A binding site that mixes oily and charged side chains poses a double problem: a partner must cover the hydrocarbon while compensating the polar groups that it strips of water. The target here, a MarR family winged helix-turn-helix transcriptional regulator from Evtepia, presented such a surface on its helices and an adjoining loop. The binder was a nanobody, whose antigen-binding loops are called CDR1, CDR2 and CDR3. Every structure and binding outcome below was computed, not measured.

Target sequence: METLNHRAYQVTQLACIVNQLHRMAMRMPPDVLPSGMTISQLSTIGFLYFSQQGDVYQKDIESFFKLRRSTVSSQLDTLEKKGLIQRVPVSHDARLKKLVLTEEGLRISGQVLLVLEQMNDFMIQGLSQEETVVLTNLLRKIEQNLSRIG

Starting nanobody: QVQLQESGGGLVQAGGSLRLSCTASGRTSSILAMGWFRQAPGKDREFVAAISSRGDGTDNAGSVKGRFTISRDNAKNTVYLQMNSLKPEDTAVYYCAATTRFYSRRSENYDYWGQGTQVTVSS

Modelled complex:
């Protein structure tokens, strides 16, 4: 265990970090957000909140989060069941539907951003401002590398 | 190890405005959220608003939505509550609070509290 933690595999360290972030989201106080929200669902609401000046489609969620269509479809169904988003026709052609935050979705968006910011602040405690910038750039490079595989 | 100091309370006529300030000092780097609670005579302490440490996320109680705006100036470690369109029902002692834990609307989840500042709204 200690030998693996020292230099063996960054992919293993990232997997552990992802698991820890998932657990952190699951431990949110029950009075803040609807129960059972995952970090992916929180992030999707945040994405929709910051994207309100344009139309957002399911493909945009798939592309931004690098998720399979079936995974995104299931997540969006859950958010719609919770009354946080809705699918709205863009034209007379009902086959094309954009994703919008409902009034309730907009109401909780401030709370979602509070939670996401707190998770981020906790993760980067002890890092300097310069280290945080470097981290952001390194994560972008890793994302680009993984995106080439598919 | 965090001290919170409120200011800006006072007497105002219905429909008027006030801005409350709360300055944090001490070991502020571990604070994850700050907010305002209020307590009217004979009532329980009520959540008013909260803001994340960087200011990206805010939450406002339904009773003050659209009238009160929480904001912050991180250079001064100061959180503001801009209160507009004040009503007699807003009369209370307003407390600044801070937490090192996950944000909550429940007062039990806040670790640090100011002394309170009186806001009185006359009709």
């Amino acid at each position: 265990m200690e030998t693996l933690n020292h230099r063996a595999y960054q992919v293993t360290q990232l997997a552990c970090i992802v698991n820890q972030l998932h657990r952190m989201a699951m431990r949110m106080p029950p009075d803040v957000l609807p129960s059972g929200m995952t970090i992916s669902q929180l992030s999707t609401i945040g994405f929709l909140y910051f994207s309100q000046q344009g139309d957002v489609y399911q493909k945009d969620i798939e592309s931004f989060f690098k998720l399979r269509r079936s995974t995104v479809s299931s997540q969006l169904d859950t958010l719609e069941k919770k009354g946080l988003i809705q699918r709205v026709p863009v034209s007379h052609d009902a086959r094309l539907k954009k994703l919008v935050l409902t009034e309730e979705g907009l109401r909780i968006s401030g709370q979602v951003l509070l939670v996401l910011e707190q998770m981020n602040d906790f993760m980067i405690q002890g890092l300097s401002q310069e280290e945080t910038v470097v981290l952001t750039n390194l994560l972008r490079k890793i994302e680009q590398n993984l995106s080439r595989i598919g | 190890q965090v001290q919170l100091q409120e200011s800006g309370g006072g007497l105002v006529q219905a429909g008027g405005s006030l801005r409350l300030s709360c300055t944090a000092s001490g070991r502020t780097s571990s604070i994850l959220a700050m907010g305002w609670f209020r307590q009217a005579p004979g009532k329980d302490r009520e959540f008013v608003a909260a803001i994340s440490s960087r200011g990206d996320g805010t939450d406002n109680a339904g009773s003050v939505k659209g009238r009160f705006t929480i904001s912050r100036d991180n250079a001064k470690n100061t959180v503001y509550l801009q209160m507009n369109s004040l009503k007699p029902e807003d009369t209370a002692v307003y407390y600044c609070a801070a937490t090192t834990r996950f944000y909550s609307r429940r007062s039990e989840n806040y670790d640090y509290w100011g002394q309170g500042t009186q806001v009185t709204v006359s009709s």

Numbering runs sequentially along each chain, without an antibody scheme. Substituted residues always belong to the binder.

## Variant 1: Three serines

Ser30→Arg, Ser52→Asp and Ser104→Asn were made in the starting design. Ser30 in CDR1 had no steady partner. Ser52 in CDR2 lay against target Leu114 and Glu117, hydrogen-bonding to the latter, and Ser104 in CDR3 bonded to target Asp31. The predicted outcome was a large loss, with no reliable binding geometry. A carboxylate at 52 may have repelled Glu117.

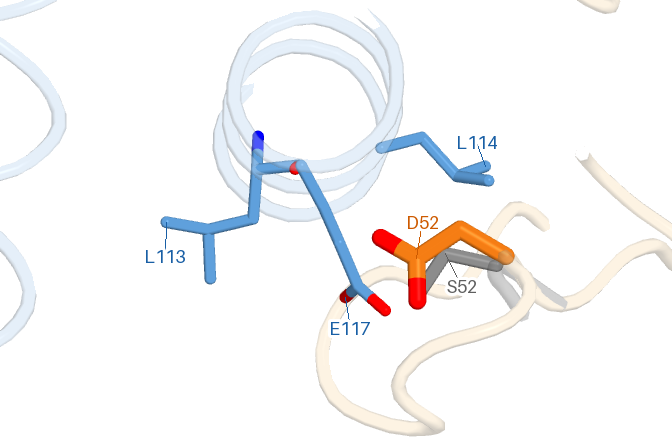
Ser52→Asp laid onto the earlier pose near Leu113, Leu114 and Glu117, with the old side chain gray, the new orange and target residues blue. Throughout, dashed lines are the polar contacts of just the one model drawn; some don't hold up in repeat predictions, and the text doesn't count them.

## Variant 2: Paired arginines

Arg105→Gly and Arg106→Gly removed two CDR3 side chains. Arg105 had bonded through its backbone to target Asp31 while lying near the like-charged target Arg107; Arg106 grazed Asp31. The pair left a much weaker predicted binder that could not be placed with confidence. Consecutive glycines may have made the loop too flexible.

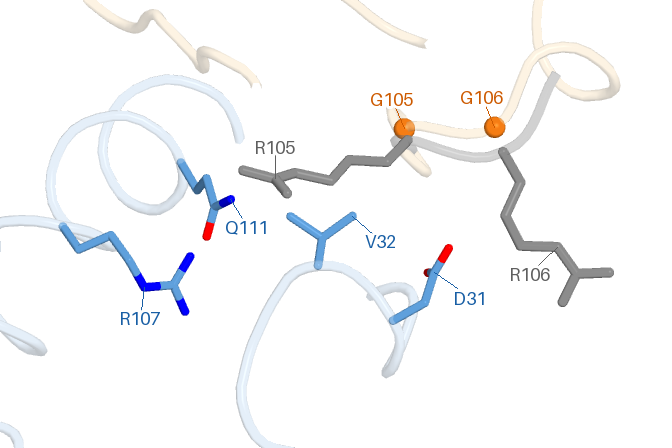
Arg105→Gly and Arg106→Gly near target Asp31, Val32 and Arg107.

## Variant 3: An acid and a phenol

Ser52→Glu replaced a hydrogen-bond partner of target Glu117, and Phe102→Tyr altered the CDR3 ring resting on target Met24, Pro29, Gln118 and Met119. Together they likely disfavored complex formation strongly, and no dependable pose emerged. Either acid facing acid or a hydroxyl in a largely nonpolar patch could have been responsible.

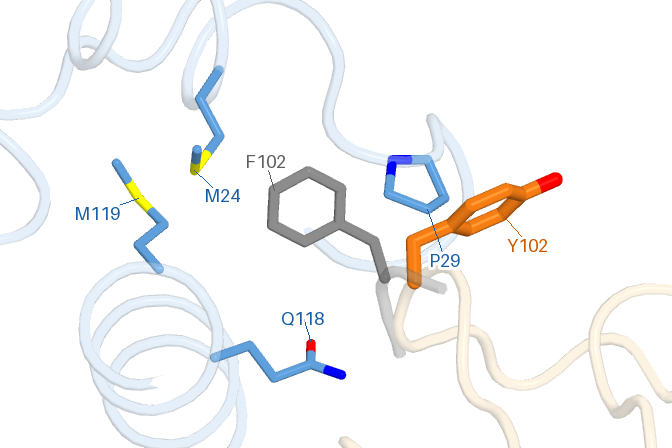
Phe102→Tyr laid onto the earlier pose among target Met24, Pro29, Gln118 and Met119.

## Variant 4: Serines 30 and 53

Ser30→Arg, at a position without steady contacts, accompanied Ser53→Gly, which removed a CDR2 hydroxyl bonded to target Asp121. The model left the interface about as strong as before, and the starting design was kept. Arg30 brushed target Gln125, Gly53 made a backbone bond to target Glu117, and binder Asp59 lost its bond to target Gln111. These changes may have balanced, suggesting that Arg30 was not the main liability in variant 1.

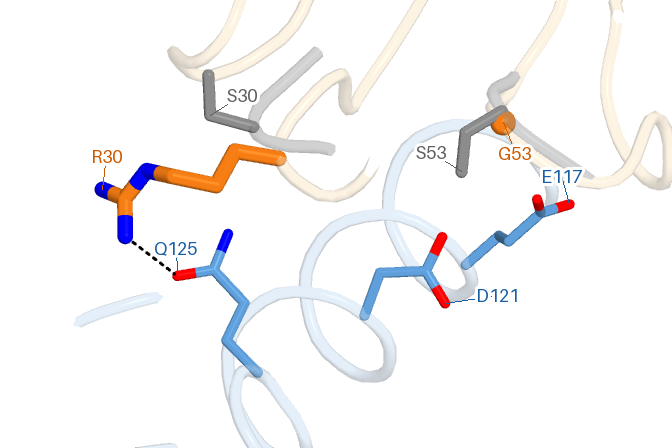
Ser53→Gly and Ser30→Arg beside target Glu117, Asp121 and Gln125.

## Variant 5: Moving a tyrosine

Ile31→Thr, in CDR1, joined Tyr103→Gly and Arg105→Tyr in CDR3. Ile31 had no steady contact, Tyr103 covered target Val32, Leu114 and Gln118, and Arg105 lay by target Asp31 and Arg107. This variant was expected to bind far more tightly and became the best design so far.

Thr31 remained disengaged, Gly103 kept the backbone bond to Gln118, and Tyr105 took over Val32 and Leu114. Binder Asp56 gained target Phe50, while binder Leu32 released Gln118 and binder Arg54 lost its salt bridge to target Asp121. Keeping an aromatic cover while relieving repulsion from Arg107 plausibly helped, although no substitution was isolated.

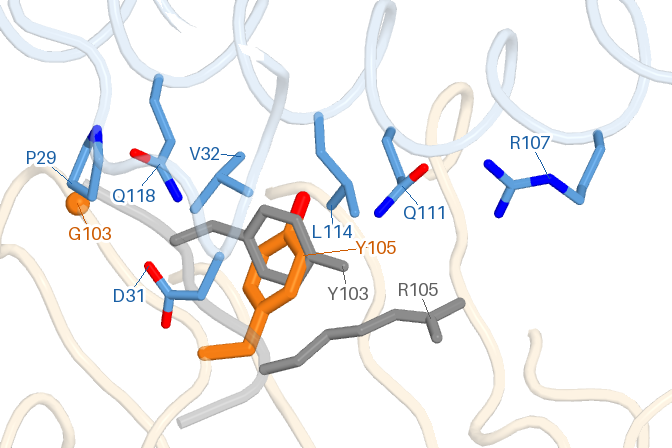
Tyr103→Gly and Arg105→Tyr near target Asp31, Val32, Arg107, Leu114 and Gln118.

## Variant 6: Two amides and an arginine

Ser52→Asn, Gly57→Arg and Tyr105→Asn came next. Ser52 bonded to target Glu117, Gly57 in CDR2 skimmed target Gly110, Leu113, Leu114 and Glu117, and Tyr105 covered target Val32 and Leu114. Against the best design so far, the prediction was a heavy loss without a trustworthy pose. Crowding in CDR2 and removal of the ring were both possible causes.

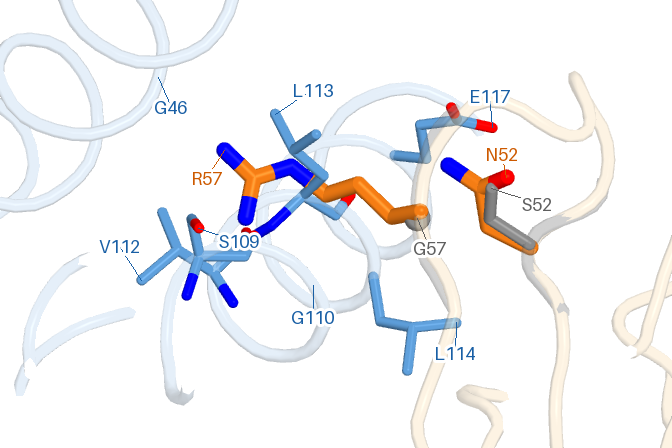
Gly57→Arg and Ser52→Asn laid onto the earlier pose along target Gly110, Leu113, Leu114 and Glu117.

## Variant 7: Positions 56, 102 and 105

Asp56→Ser changed a CDR2 residue touching target Phe50 and Glu117. Phe102→Pro replaced the ring on target Met24, Met28, Gln118 and Met119, and Tyr105→Arg the ring on target Val32 and Leu114. The result was a far weaker modelled binder of uncertain placement. Losing both aromatics probably removed much of the hydrophobic contact.

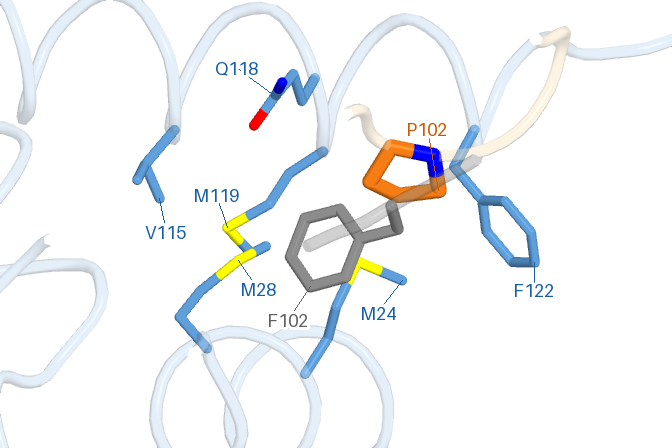
Phe102→Pro among target Met24, Met28, Gln118 and Met119.

## Variant 8: Three glycines

Gly55→Tyr, Gly57→Leu and Gly103→Leu added bulk. Gly55 had grazed target Glu117, Gly57 skimmed the same helix, and the Gly103 backbone bonded to target Gln118. The combination likely hindered complex formation severely, yielding no credible arrangement. Glycine permits close approach and unusual backbone angles, either of which CDR2 may have needed.

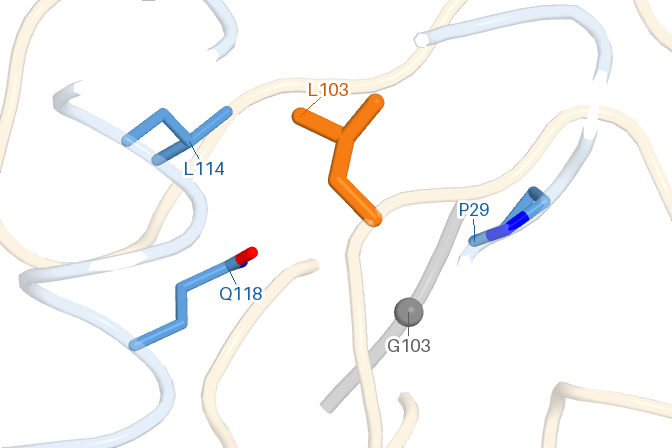
Gly103→Leu near target Pro29, Leu114 and Gln118.

## Variant 9: Shifting an acid

Gly57→Glu and Asp59→His altered CDR2, where Gly57 lay close to the target helix and Asp59 hydrogen-bonded to target Gln111. The model indicated a greatly weakened interface and settled on no convincing pose. Glutamate may have been too bulky or too near target Glu117, and histidine may have disrupted the Gln111 bond.

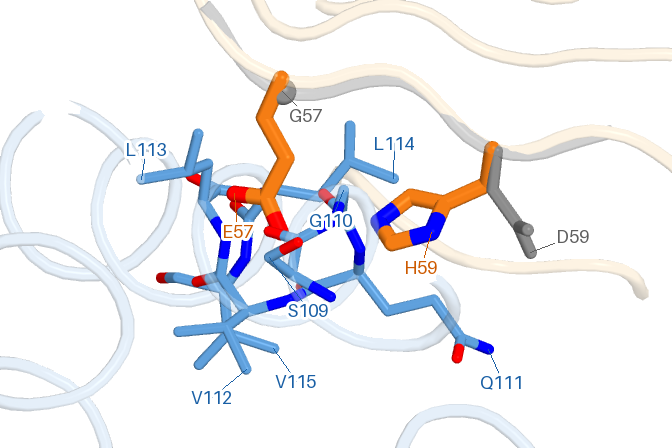
Asp59→His and Gly57→Glu laid onto the earlier pose near target Gly110, Gln111 and Leu114.

## Variant 10: Valine and proline

Ser52→Val removed the hydroxyl bonded to target Glu117, while Thr100→Pro changed a CDR3 residue that brushed target Gln125. The variant was expected to bind much less tightly, and its position was unresolved. Valine cannot donate serine's side-chain hydrogen bond, though proline could also have distorted CDR3.

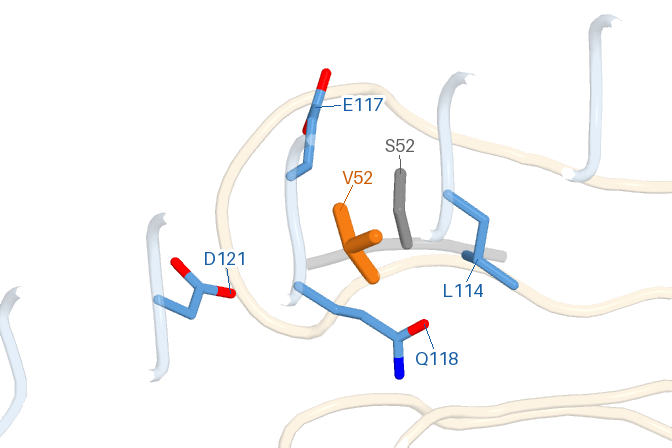
Ser52→Val beside target Leu114, Glu117 and Asp121.

## Variant 11: Positions 104 and 105

Ser104→Thr and Tyr105→His changed CDR3 neighbors, the first bonded to target Asp31 and the second resting on target Val32 and Leu114. The computed outcome was a gain, making this the best design so far.

Thr104 only grazed target Leu114 and Gln118, while His105 lay against Asp31 and hydrogen-bonded to it. Binder Phe102 gained target Val115, and binder Gly103 lost its bond to Gln118. A small polar ring may have suited the acidic loop, but the credit belonged to the pair.

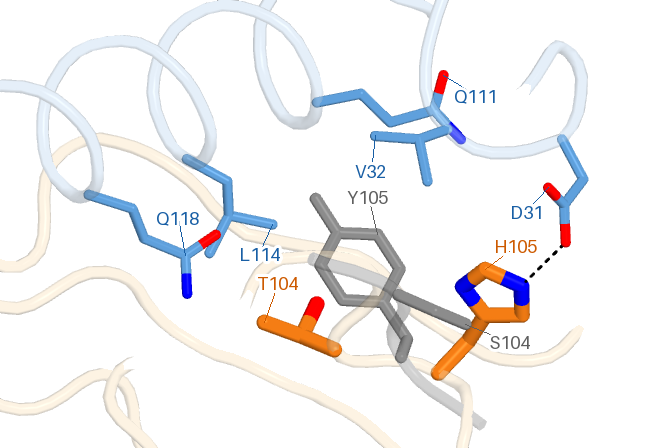
Tyr105→His and Ser104→Thr near target Asp31, Val32, Leu114 and Gln118.

## Variant 12: Larger side chains

Gly57→Tyr and Thr104→Ile enlarged residues in light contact with target Leu114, Gly57 also skimming target Gly110 and Leu113. They left a far poorer predicted binder with no assured pose. As with the other replacements of Gly57, a lack of room was plausible but unproven.

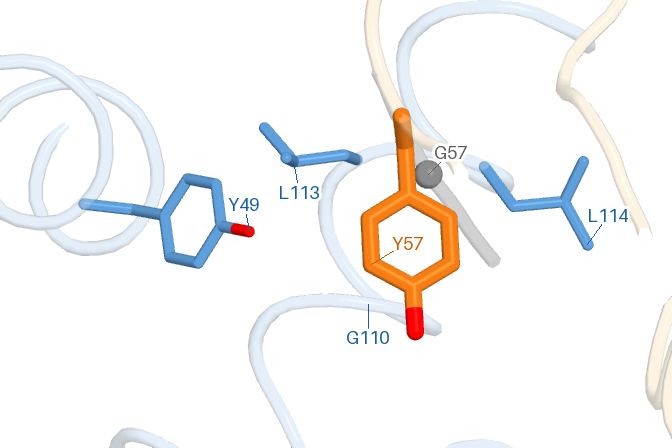
Gly57→Tyr near target Tyr49, Gly110, Leu113 and Leu114.

## Variant 13: An isomer and an amide

Leu32→Ile changed a CDR1 residue now without steady contacts, and Asp59→Asn one that only brushed target Gln111 and Leu114. These substitutions likely disfavored the complex strongly, and no reliable geometry was found. Such sparse contacts did not explain the result.

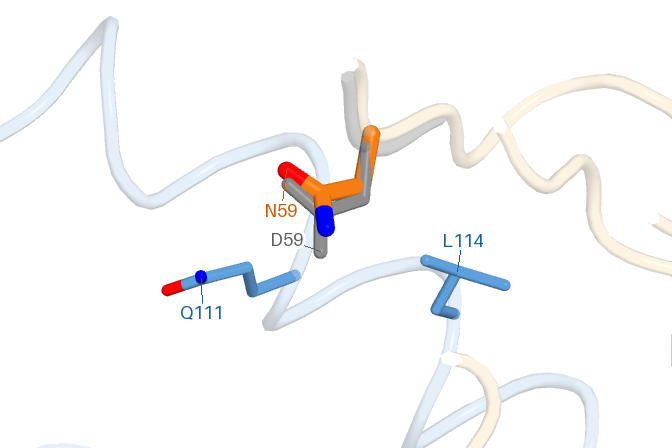
Asp59→Asn laid onto the earlier pose beside target Gln111 and Leu114.

## Variant 14: Positions 56 and 103

Asp56→Arg reversed the charge of a residue that touched target Phe50 and bonded through its backbone to the like-charged target Glu117. Gly103→Tyr restored the original ring where glycine grazed target Val32. The model indicated a stronger interface, and this became the best design so far.

Arg56 only brushed target Leu113 and Glu117. Tyr103 covered target Val32, Leu114, Val115 and Gln118, regaining the backbone bond to Gln118. Binder Thr58 bonded backbone to backbone with target Gly110, and binder Phe102 and Thr104 reached target Pro29, although His105 gave up contacts with target Asp31. Reduced repulsion and fuller packing may both have contributed, implying that variant 5 had gained despite losing this ring.

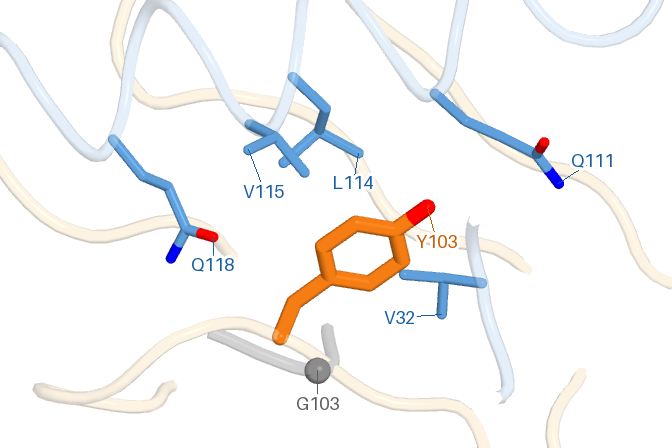
Gly103→Tyr among target Val32, Leu114, Val115 and Gln118.

## Variant 15: Two branched residues

Ile51→Gly truncated a CDR2 residue that grazed target Leu114, and Thr104→Val removed the hydroxyl from a residue resting on target Pro29. The variant was expected to bind far less tightly than the best design so far.

Both new residues merely brushed Leu114. Binder Tyr103 gained target Met28, but binder Ala33, Ser52 and Arg54 lost contacts with target Gln118, Leu114 and Glu117, respectively. The scattered losses suggested that Ile51 had supported the shape of CDR2.

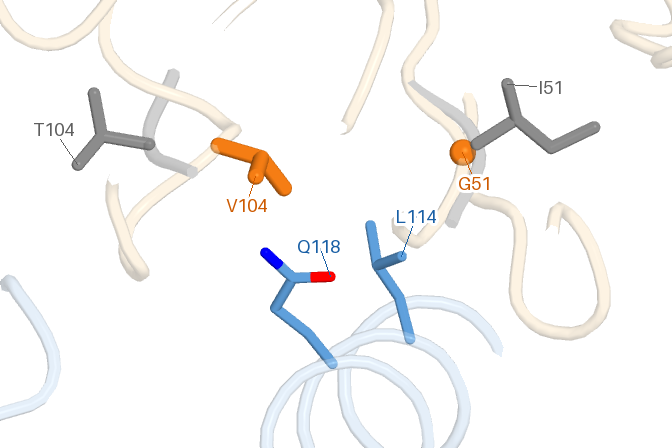
Thr104→Val and Ile51→Gly near target Leu114 and Gln118, with the old binder laid onto the new pose.

## Variant 16: The aromatic pair

Phe102→Lys, Tyr103→Trp and Thr104→Ser rebuilt the middle of CDR3. Phe102 had nestled among target Met24, Met28, Pro29, Val115, Gln118, Met119 and Phe122, with Tyr103 over target Val32 and Leu114, and Thr104 on Pro29. The predicted outcome was a loss.

Lys102 bonded to the backbone of target Arg27 but kept only Met28 and Pro29. Trp103 retained most of tyrosine's contacts, and Ser104 and His105 bonded to target Asp31. The new hydrogen bonds apparently could not repay the lost hydrophobic packing.

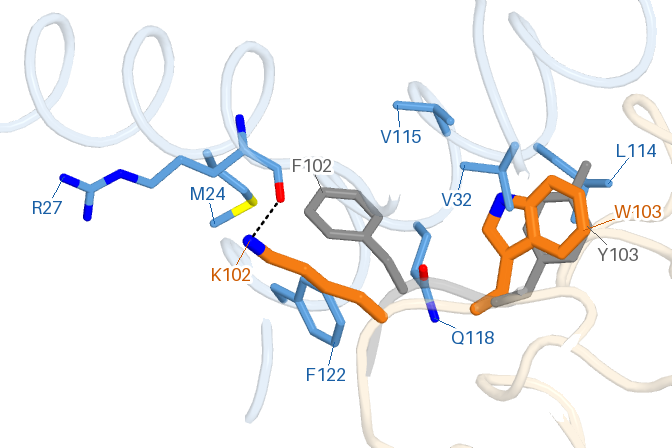
Phe102→Lys and Tyr103→Trp near target Met24, Arg27, Val32, Leu114 and Phe122.

## Variant 17: Along CDR2

Ile51→Val, Ser53→Val and Arg54→Asp changed residues that, respectively, grazed target Leu114, bonded to target Asp121, and lay against target Glu117 with a backbone bond. They left a much weaker predicted binder.

Val51 still grazed Leu114, Val53 touched Asp121 without bonding, and Asp54 brought negative charge beside Glu117. Binder Leu32 gained contacts, while binder Phe102 lost target Phe122. Repulsion and poorly compensated target carboxylates were likely costs.

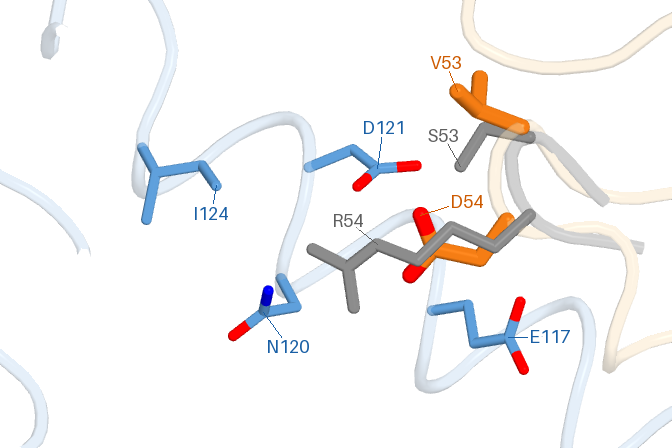
Arg54→Asp and Ser53→Val beside target Glu117 and Asp121.

## Variant 18: Lightly touching residues

Ala50→Arg, Gly57→Leu and Thr99→Glu enlarged small residues: the first two had brushed target Leu114, and Thr99 target Gln118. The set likely disfavored complex formation greatly and gave no dependable pose. Crowding or buried charge could have accounted for it.

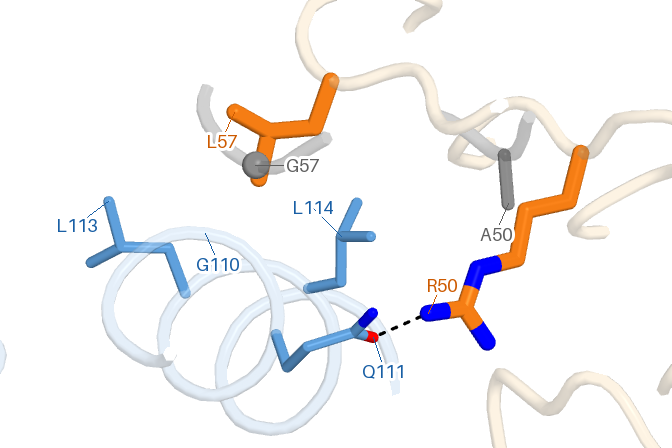
Gly57→Leu and Ala50→Arg near target Gly110, Gln111, Leu113 and Leu114.

## What the predictions favor

Variant 14 was the best design overall, with a confidently modelled interface and far better predicted binding than the start. Its net substitutions were Ile31→Thr, Asp56→Arg, Ser104→Thr and Arg105→His.

Final nanobody: QVQLQESGGGLVQAGGSLRLSCTASGRTSSTLAMGWFRQAPGKDREFVAAISSRGRGTDNAGSVKGRFTISRDNAKNTVYLQMNSLKPEDTAVYYCAATTRFYTHRSENYDYWGQGTQVTVSS

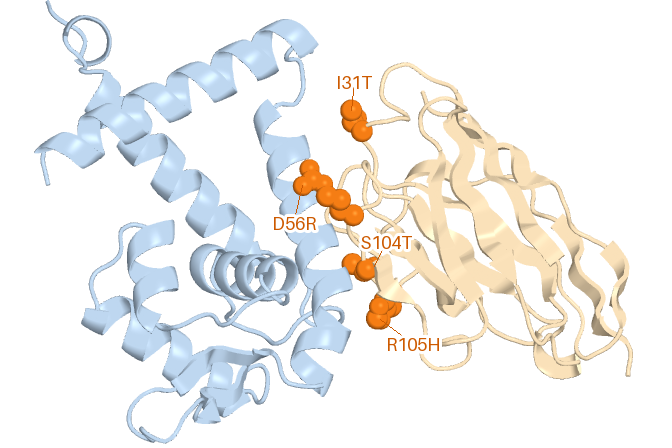
The final complex, with the target pale blue, the binder pale orange and side chains differing from the start as orange spheres.

The predictions favored an aromatic center in CDR3: Phe102 in the target's methionine-rich patch and Tyr103 over target Val32, Leu114 and Val115, with backbone bonds from binder 101 and 103 to target Gln118. Beside it, they favored Thr104 on target Pro29 and a neutral ring at 105, with binder Arg106 forming a salt bridge to target Asp31.

In CDR2, they favored small hydroxyl side chains at 52 and 53 facing target Glu117 and Asp121, arginine at 54 and 56, and Asp59 bonding to target Gln111. Because substitutions came in groups, individual preferences remained inferences. The changes to avoid were acids near Glu117, any side chain at 57, truncation of Ile51, and loss of the nonpolar ring at 102.